# Nanobody variants against an Alicyclobacillus transcriptional regulator

The target is a winged helix-turn-helix transcriptional regulator from Alicyclobacillus.

Target sequence: MMAAKQTALSERQLDVLNCIKEHVQANGYPPTTREIGEILNMKSTSTVHQHLGRLRDKGYVDWIDGAPRTLRIVK

Starting nanobody, numbered sequentially along the chain: QVQLQESGGGLVQPGGSLRLSCAASGSGATILAMGWYRQAPGKQREQVATITRSGSTNYADSVKGRFTISRDNAKNTVYLQMNSLKPEDTAVYYCNAKWVELGEPLQDSWGQGTQVTVSS

All structures and outcomes here are computed, and none has been confirmed by experiment.

## Lysine 98 to leucine, glycine 103 to tyrosine

In the nanobody's CDR3, Lys98 lies against target Glu38, and the Gly103 backbone hydrogen-bonds to target Asn27. The variant ranks lower, so the starting design remains the baseline. With no reliable pose, we can only suspect the lost positive charge beside Glu38 or the added bulk at 103.

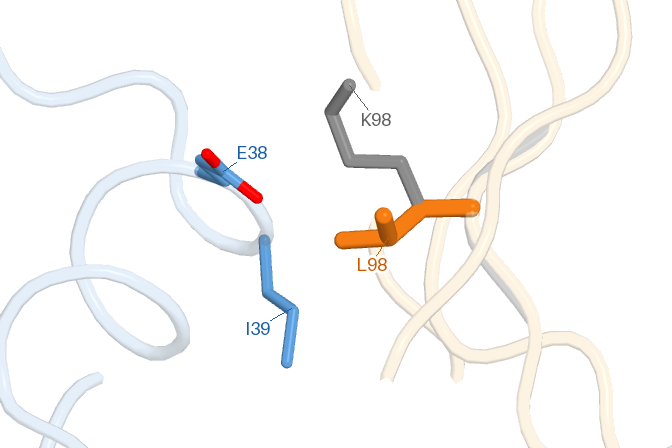
Lysine 98 to leucine, overlaid on the earlier pose near Glu38 and Ile39, with the old side chain gray, the new one orange and target residues blue. Dashes in these pictures mark polar contacts in a single prediction; a bond that most other predictions lack is treated as absent in the text.

## Threonine 52 to leucine

Thr52, in CDR2, only grazes target Ile39 and Leu40. This change is predicted to stabilize the complex and enters the baseline. Leu52 rests against target Asp15 and Leu40, probably because a longer, nonpolar side chain fills space that threonine leaves open. In the framework, Tyr37 gains a hydrogen bond to target Asn41 while Gln47 loses its own.

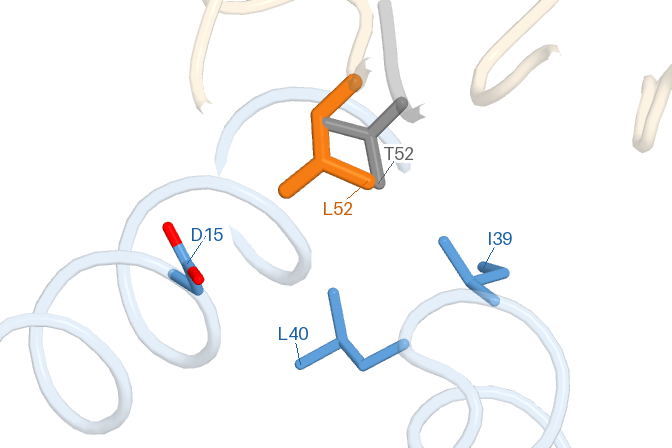
Threonine 52 to leucine, with target Asp15, Ile39 and Leu40.

## Asparagine 58 to aspartate, leucine 102 to histidine

Asn58 in CDR2 now just brushes target Arg12, while Leu102 in CDR3 leans on target Asn27. The pair ranks higher, and both carry forward. His102 keeps that packing and adds a backbone hydrogen bond to Asn27, whereas Asp58 hardly reaches target Asn41. The nanobody's Gln47 also recovers its bond to Asn41. A polar residue may suit the surroundings of Asn27, but neither change is tested alone.

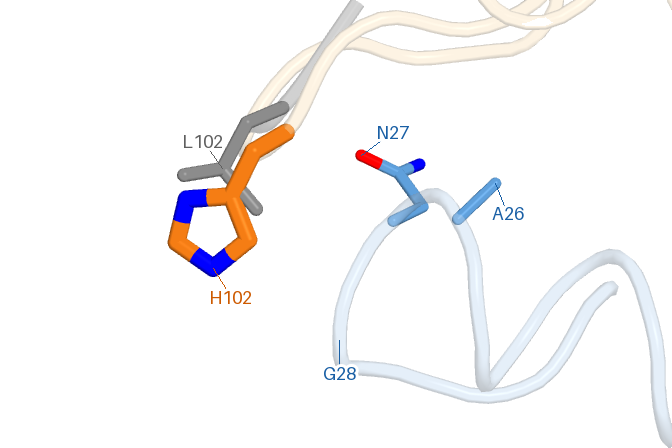
Leucine 102 to histidine, with target Ala26, Asn27 and Gly28.

## Arginine 53 to proline, serine 56 to glutamine, glycine 103 to aspartate

In CDR2, Arg53 sits against target Glu22 and Ser56 hydrogen-bonds to target Asp15; in CDR3, Gly103 bonds to target Asn27. By the model, this variant is far less likely to bind, and it is dropped. No dependable pose emerges. Proline removes a charge complementary to Glu22 and constrains the backbone, while glutamine may be too long to replace serine's bond.

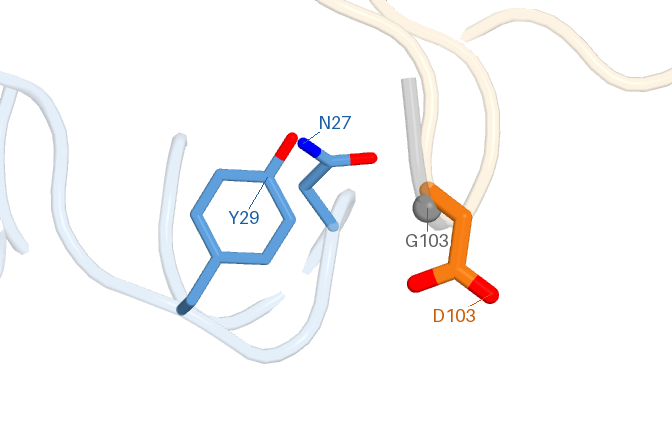
Glycine 103 to aspartate, with target Asn27 and Tyr29.

## Histidine 102 to arginine, glutamate 104 to glycine, glutamine 107 to glycine

Within CDR3, His102 touches target Asn27, the Glu104 backbone bonds to target Asn27 and Tyr29, and Gln107 has no lasting contact. Together the changes are predicted to stabilize the complex, giving a new baseline. Arg102 reaches the backbone of target Gln25, Gly104 preserves the existing bonds, and Gly107 stays clear of the target. The nanobody's Gly103 gains a backbone-to-backbone bond with Asn27. Arginine's reach and a more pliable loop could both contribute.

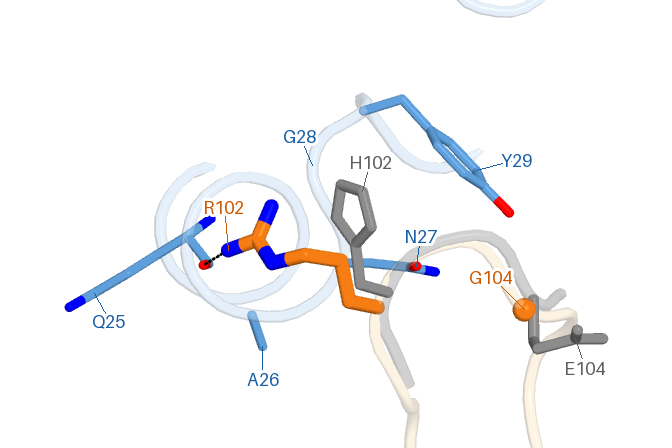
Histidine 102 to arginine and glutamate 104 to glycine, with target Gln25 through Tyr29.

## Leucine 52 to isoleucine, arginine 102 to lysine

Leu52 contacts target Asp15 and Leu40, while Arg102 bonds to target Gln25 and lies along Asn27. The result ranks lower, and the baseline stands. Ile52 keeps leucine's partners, but Lys102 loses the bond and only skims target Ala26 and Asn27. Lysine preserves the charge, so arginine's length and guanidinium group may matter, though isoleucine could share the cost.

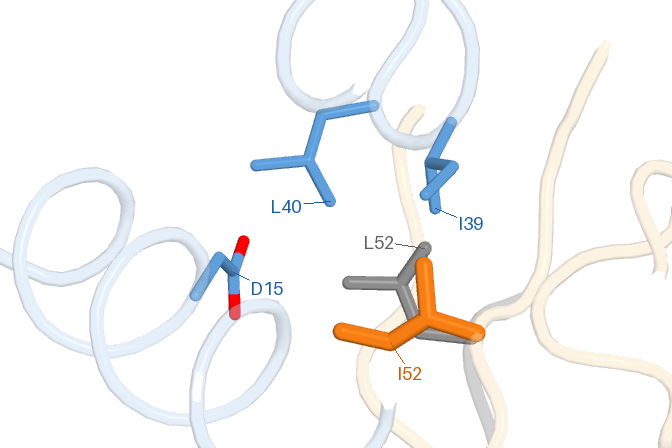
Leucine 52 to isoleucine, with target Asp15, Ile39 and Leu40.

## Leucine 52 to phenylalanine

Here only Leu52, packed against target Asp15 and Leu40, is replaced. The model finds the variant less likely to bind, so leucine stays. Phe52 retains Leu40 but loses Asp15, and the nanobody's Ala33, Tyr37 and Gln47 give up contacts with target Ile39 or Asn41. The ring seems too bulky to fit without shifting its neighbors.

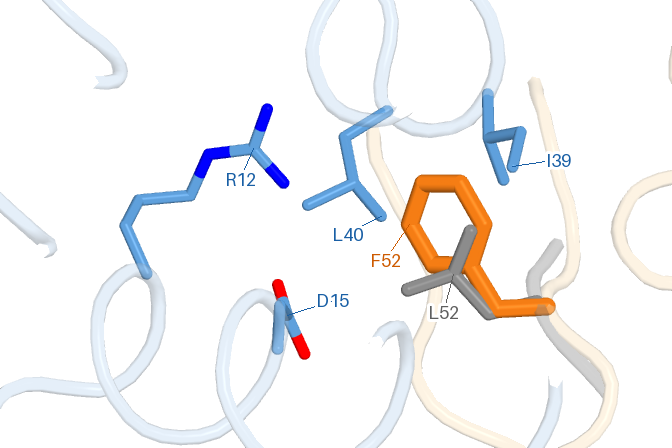
Leucine 52 to phenylalanine, with target Arg12, Asp15, Ile39 and Leu40.

## Threonine 30 to arginine, leucine 32 to phenylalanine, proline 105 to valine

In CDR1, Thr30 meets target Ala26, and Leu32 nestles among target Glu22, His23 and Ile39. Pro105 in CDR3 grazes target Tyr29. This combination is predicted to destabilize the complex severely and is set aside. The pose is too uncertain to read, although crowding in CDR1 or the loss of proline's rigidity would be plausible causes.

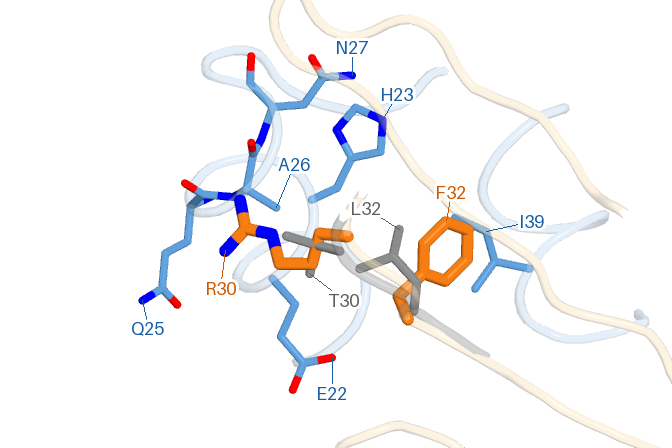
Leucine 32 to phenylalanine and threonine 30 to arginine, overlaid on the earlier pose near target Glu22, His23, Ala26 and Ile39.

## Leucine 52 to threonine, glutamate 101 to proline, glycine 104 to alanine

Leu52 rests on target Asp15 and Leu40. In CDR3, Glu101 lightly touches target Ala26 and Asn27, and Gly104 bonds to target Asn27 and Tyr29. The variant ranks far lower and goes no further. Thr52 scarcely reaches Leu40, undoing the earlier packing gain. Ala104 keeps its bonds and Pro101 remains peripheral, but the nanobody's Gly103 loses its backbone-to-backbone bond with Asn27, perhaps because the loop stiffens.

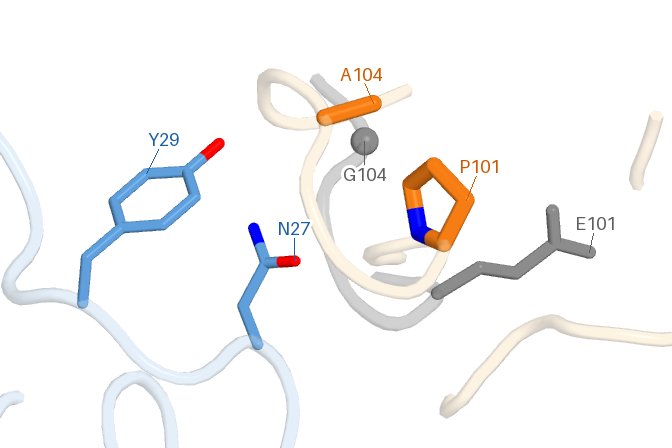
Glycine 104 to alanine and glutamate 101 to proline, with target Asn27 and Tyr29.

## Leucine 32 to methionine, glycine 103 to glutamate

Leu32 sits among target Glu22, His23 and Ile39, and Gly103 holds target Asn27 through its backbone. By the model, this variant is more likely to bind, and it becomes the baseline. Met32 keeps the same partners, while Glu103 retains the backbone pairing and adds packing on target Tyr29. The nanobody's Glu101 gains a bond to Asn27 as Gly104 loses its bond to Tyr29. Flexible methionine and the extra packing may each help.

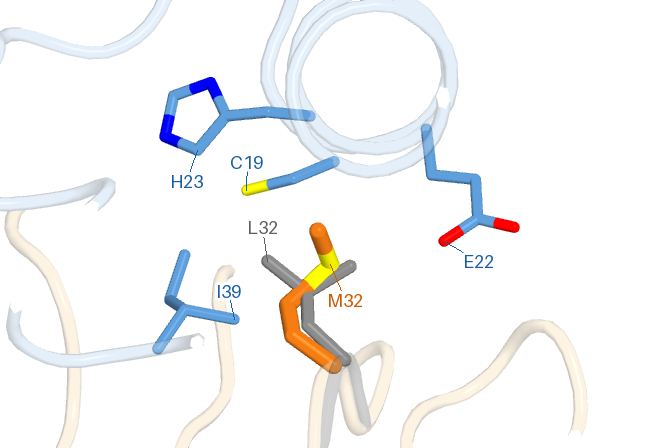
Leucine 32 to methionine, with target Cys19, Glu22, His23 and Ile39.

## Leucine 106 to isoleucine

Leu106, in CDR3, lies across Glu35, Glu38 and Ile39 of a target helix. The change is predicted to destabilize the complex sharply, and leucine is kept. Ile106 misses Glu38, and the nanobody's Ala33 and Val100 lose their packing on target Ile39 and Asn27, respectively. The two side chains are isomers, so branching next to the backbone probably fits this surface poorly.

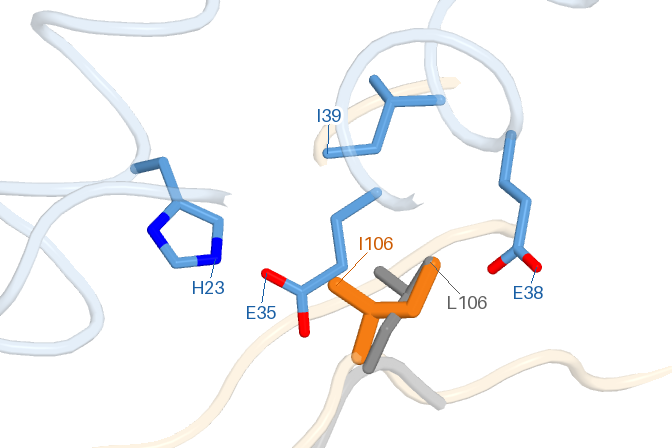
Leucine 106 to isoleucine, with target His23, Glu35, Glu38 and Ile39.

## Lysine 98 to methionine, glutamate 103 to threonine, leucine 106 to histidine

Lys98 and Leu106 both contact target Glu38 and Ile39, with Leu106 also on Glu35, while Glu103 engages target Asn27 and Tyr29. This variant ranks much lower, leaving the baseline unchanged. The nanobody adopts a different pose, with Met98 on target Arg72 and Val74, His106 on Arg72, and Thr103 making no steady contact. Altering several anchors at once apparently leaves too little to hold the original site.

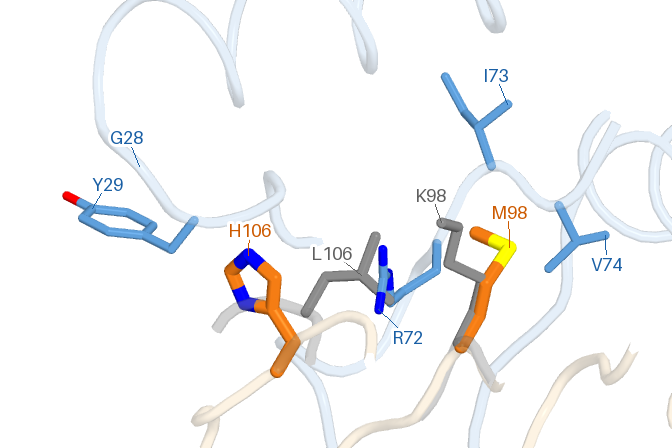
Leucine 106 to histidine and lysine 98 to methionine, with the old binder overlaid on the new pose near target Arg72, Ile73 and Val74.

## Glycine 104 to glutamine, leucine 106 to histidine

The Gly104 backbone bonds to target Asn27, and Leu106 covers target Glu35, Glu38 and Ile39. The model makes this pair much less likely to bind, so neither is adopted. Gln104 keeps the backbone bond, while His106 trades Glu38 for packing and a hydrogen bond with target His23. That polar contact may be poor compensation for leucine's fit, though losing glycine could also hurt.

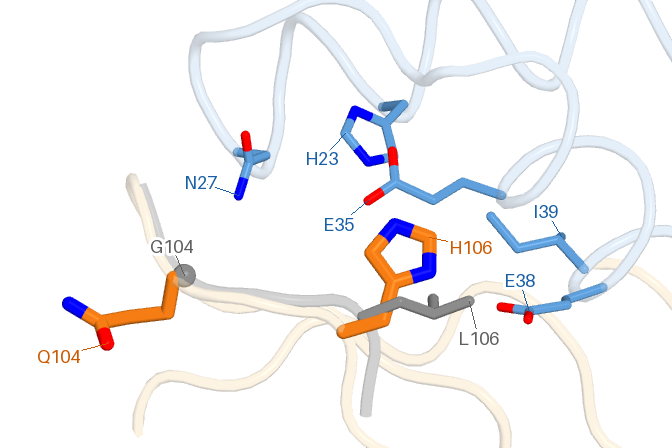
Leucine 106 to histidine and glycine 104 to glutamine, with target His23, Asn27, Glu35, Glu38 and Ile39.

## Glutamate 103 to glycine, glycine 104 to glutamate

This swap restores the starting residues where Glu103 and Gly104 bond to target Asn27 and Glu103 leans on target Tyr29. It ranks lower and is not retained. Both new residues merely brush Tyr29, and the nanobody's Glu101 also loses its Asn27 bond, although Arg102 gains one. Composition is unchanged, so the placement of the glycine likely matters for the loop's shape.

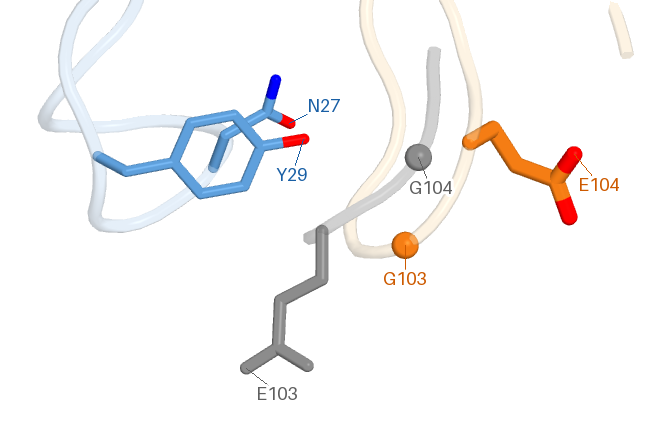
Glutamate 103 to glycine and glycine 104 to glutamate, with target Asn27 and Tyr29.

## Leucine 106 to valine

Leu106 again starts against target Glu35, Glu38 and Ile39. Strong destabilization of the complex is predicted, and the baseline holds. Val106 keeps these partners, so its own contacts do not explain the drop. As with isoleucine, however, the nanobody's Ala33 leaves Ile39, and here Val100 and Glu101 lose contacts with target Ala26 and Asn27. A short, β-branched side chain may reseat the surrounding loops.

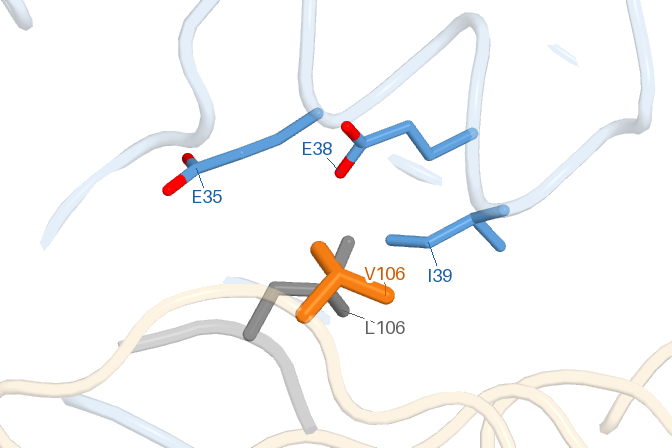
Leucine 106 to valine, with target Glu35, Glu38 and Ile39.

## Leucine 52 to phenylalanine, glutamate 103 to arginine, glycine 104 to tryptophan

Leu52 contacts target Asp15 and Leu40, while Glu103 and Gly104 bond to target Asn27, with Glu103 also on Tyr29. The variant ranks far lower and is discarded. It yields no trustworthy pose. Phe52 already ranks lower alone, and large residues at 103 and 104 may further disturb CDR3.

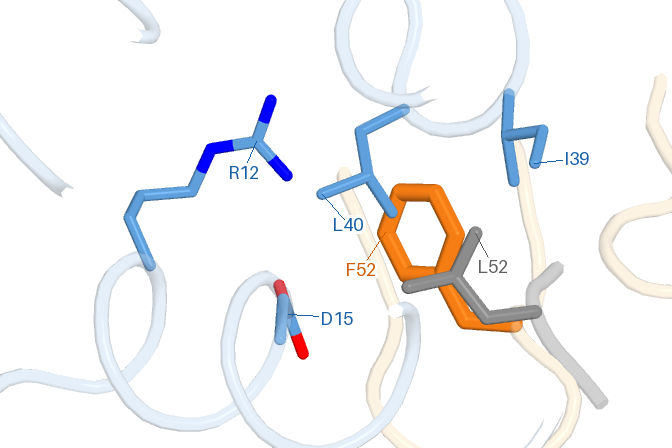
Leucine 52 to phenylalanine, with target Arg12, Asp15, Ile39 and Leu40.

## The final design

The best design is the baseline that introduces Met32 and Glu103, and it also carries Leu52, Asp58, Arg102, Gly104 and Gly107. It ranks far higher than the start, and its interface is predicted with confidence.

Final sequence: QVQLQESGGGLVQPGGSLRLSCAASGSGATIMAMGWYRQAPGKQREQVATILRSGSTDYADSVKGRFTISRDNAKNTVYLQMNSLKPEDTAVYYCNAKWVEREGPLGDSWGQGTQVTVSS

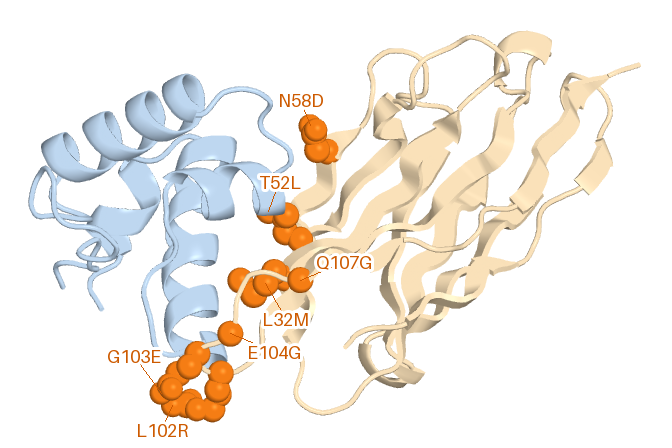
The final complex, with the target pale blue, the nanobody pale orange and side chains that differ from the start as orange spheres.

## What this target wants from a binder

The predictions favor well-fitted aliphatic side chains around target Ile39 and Leu40. The clearest cases are the nanobody's Leu106, which outranks isoleucine and valine, and Leu52, which outranks threonine and phenylalanine. Methionine or leucine at 32 also fits against Ile39.

Target Asn27 is held largely through the CDR3 backbone at 101, 103 and 104, where Glu103 followed by Gly104 is preferred to the reverse. Arginine appears preferable to lysine at 102, although that evidence involves a second change and Arg102 has no firm contact in the final model.

Polar partners complete the modelled interface: the nanobody's Lys98 by target Glu38, Arg53 by Glu22, Ser56 by Asp15, and Tyr37 and Gln47 by Asn41. None is tested alone. The predictions argue against β-branching at 106 and an aromatic ring at 52 and, less directly, against histidine at 106, added prolines or a replacement for Gly104.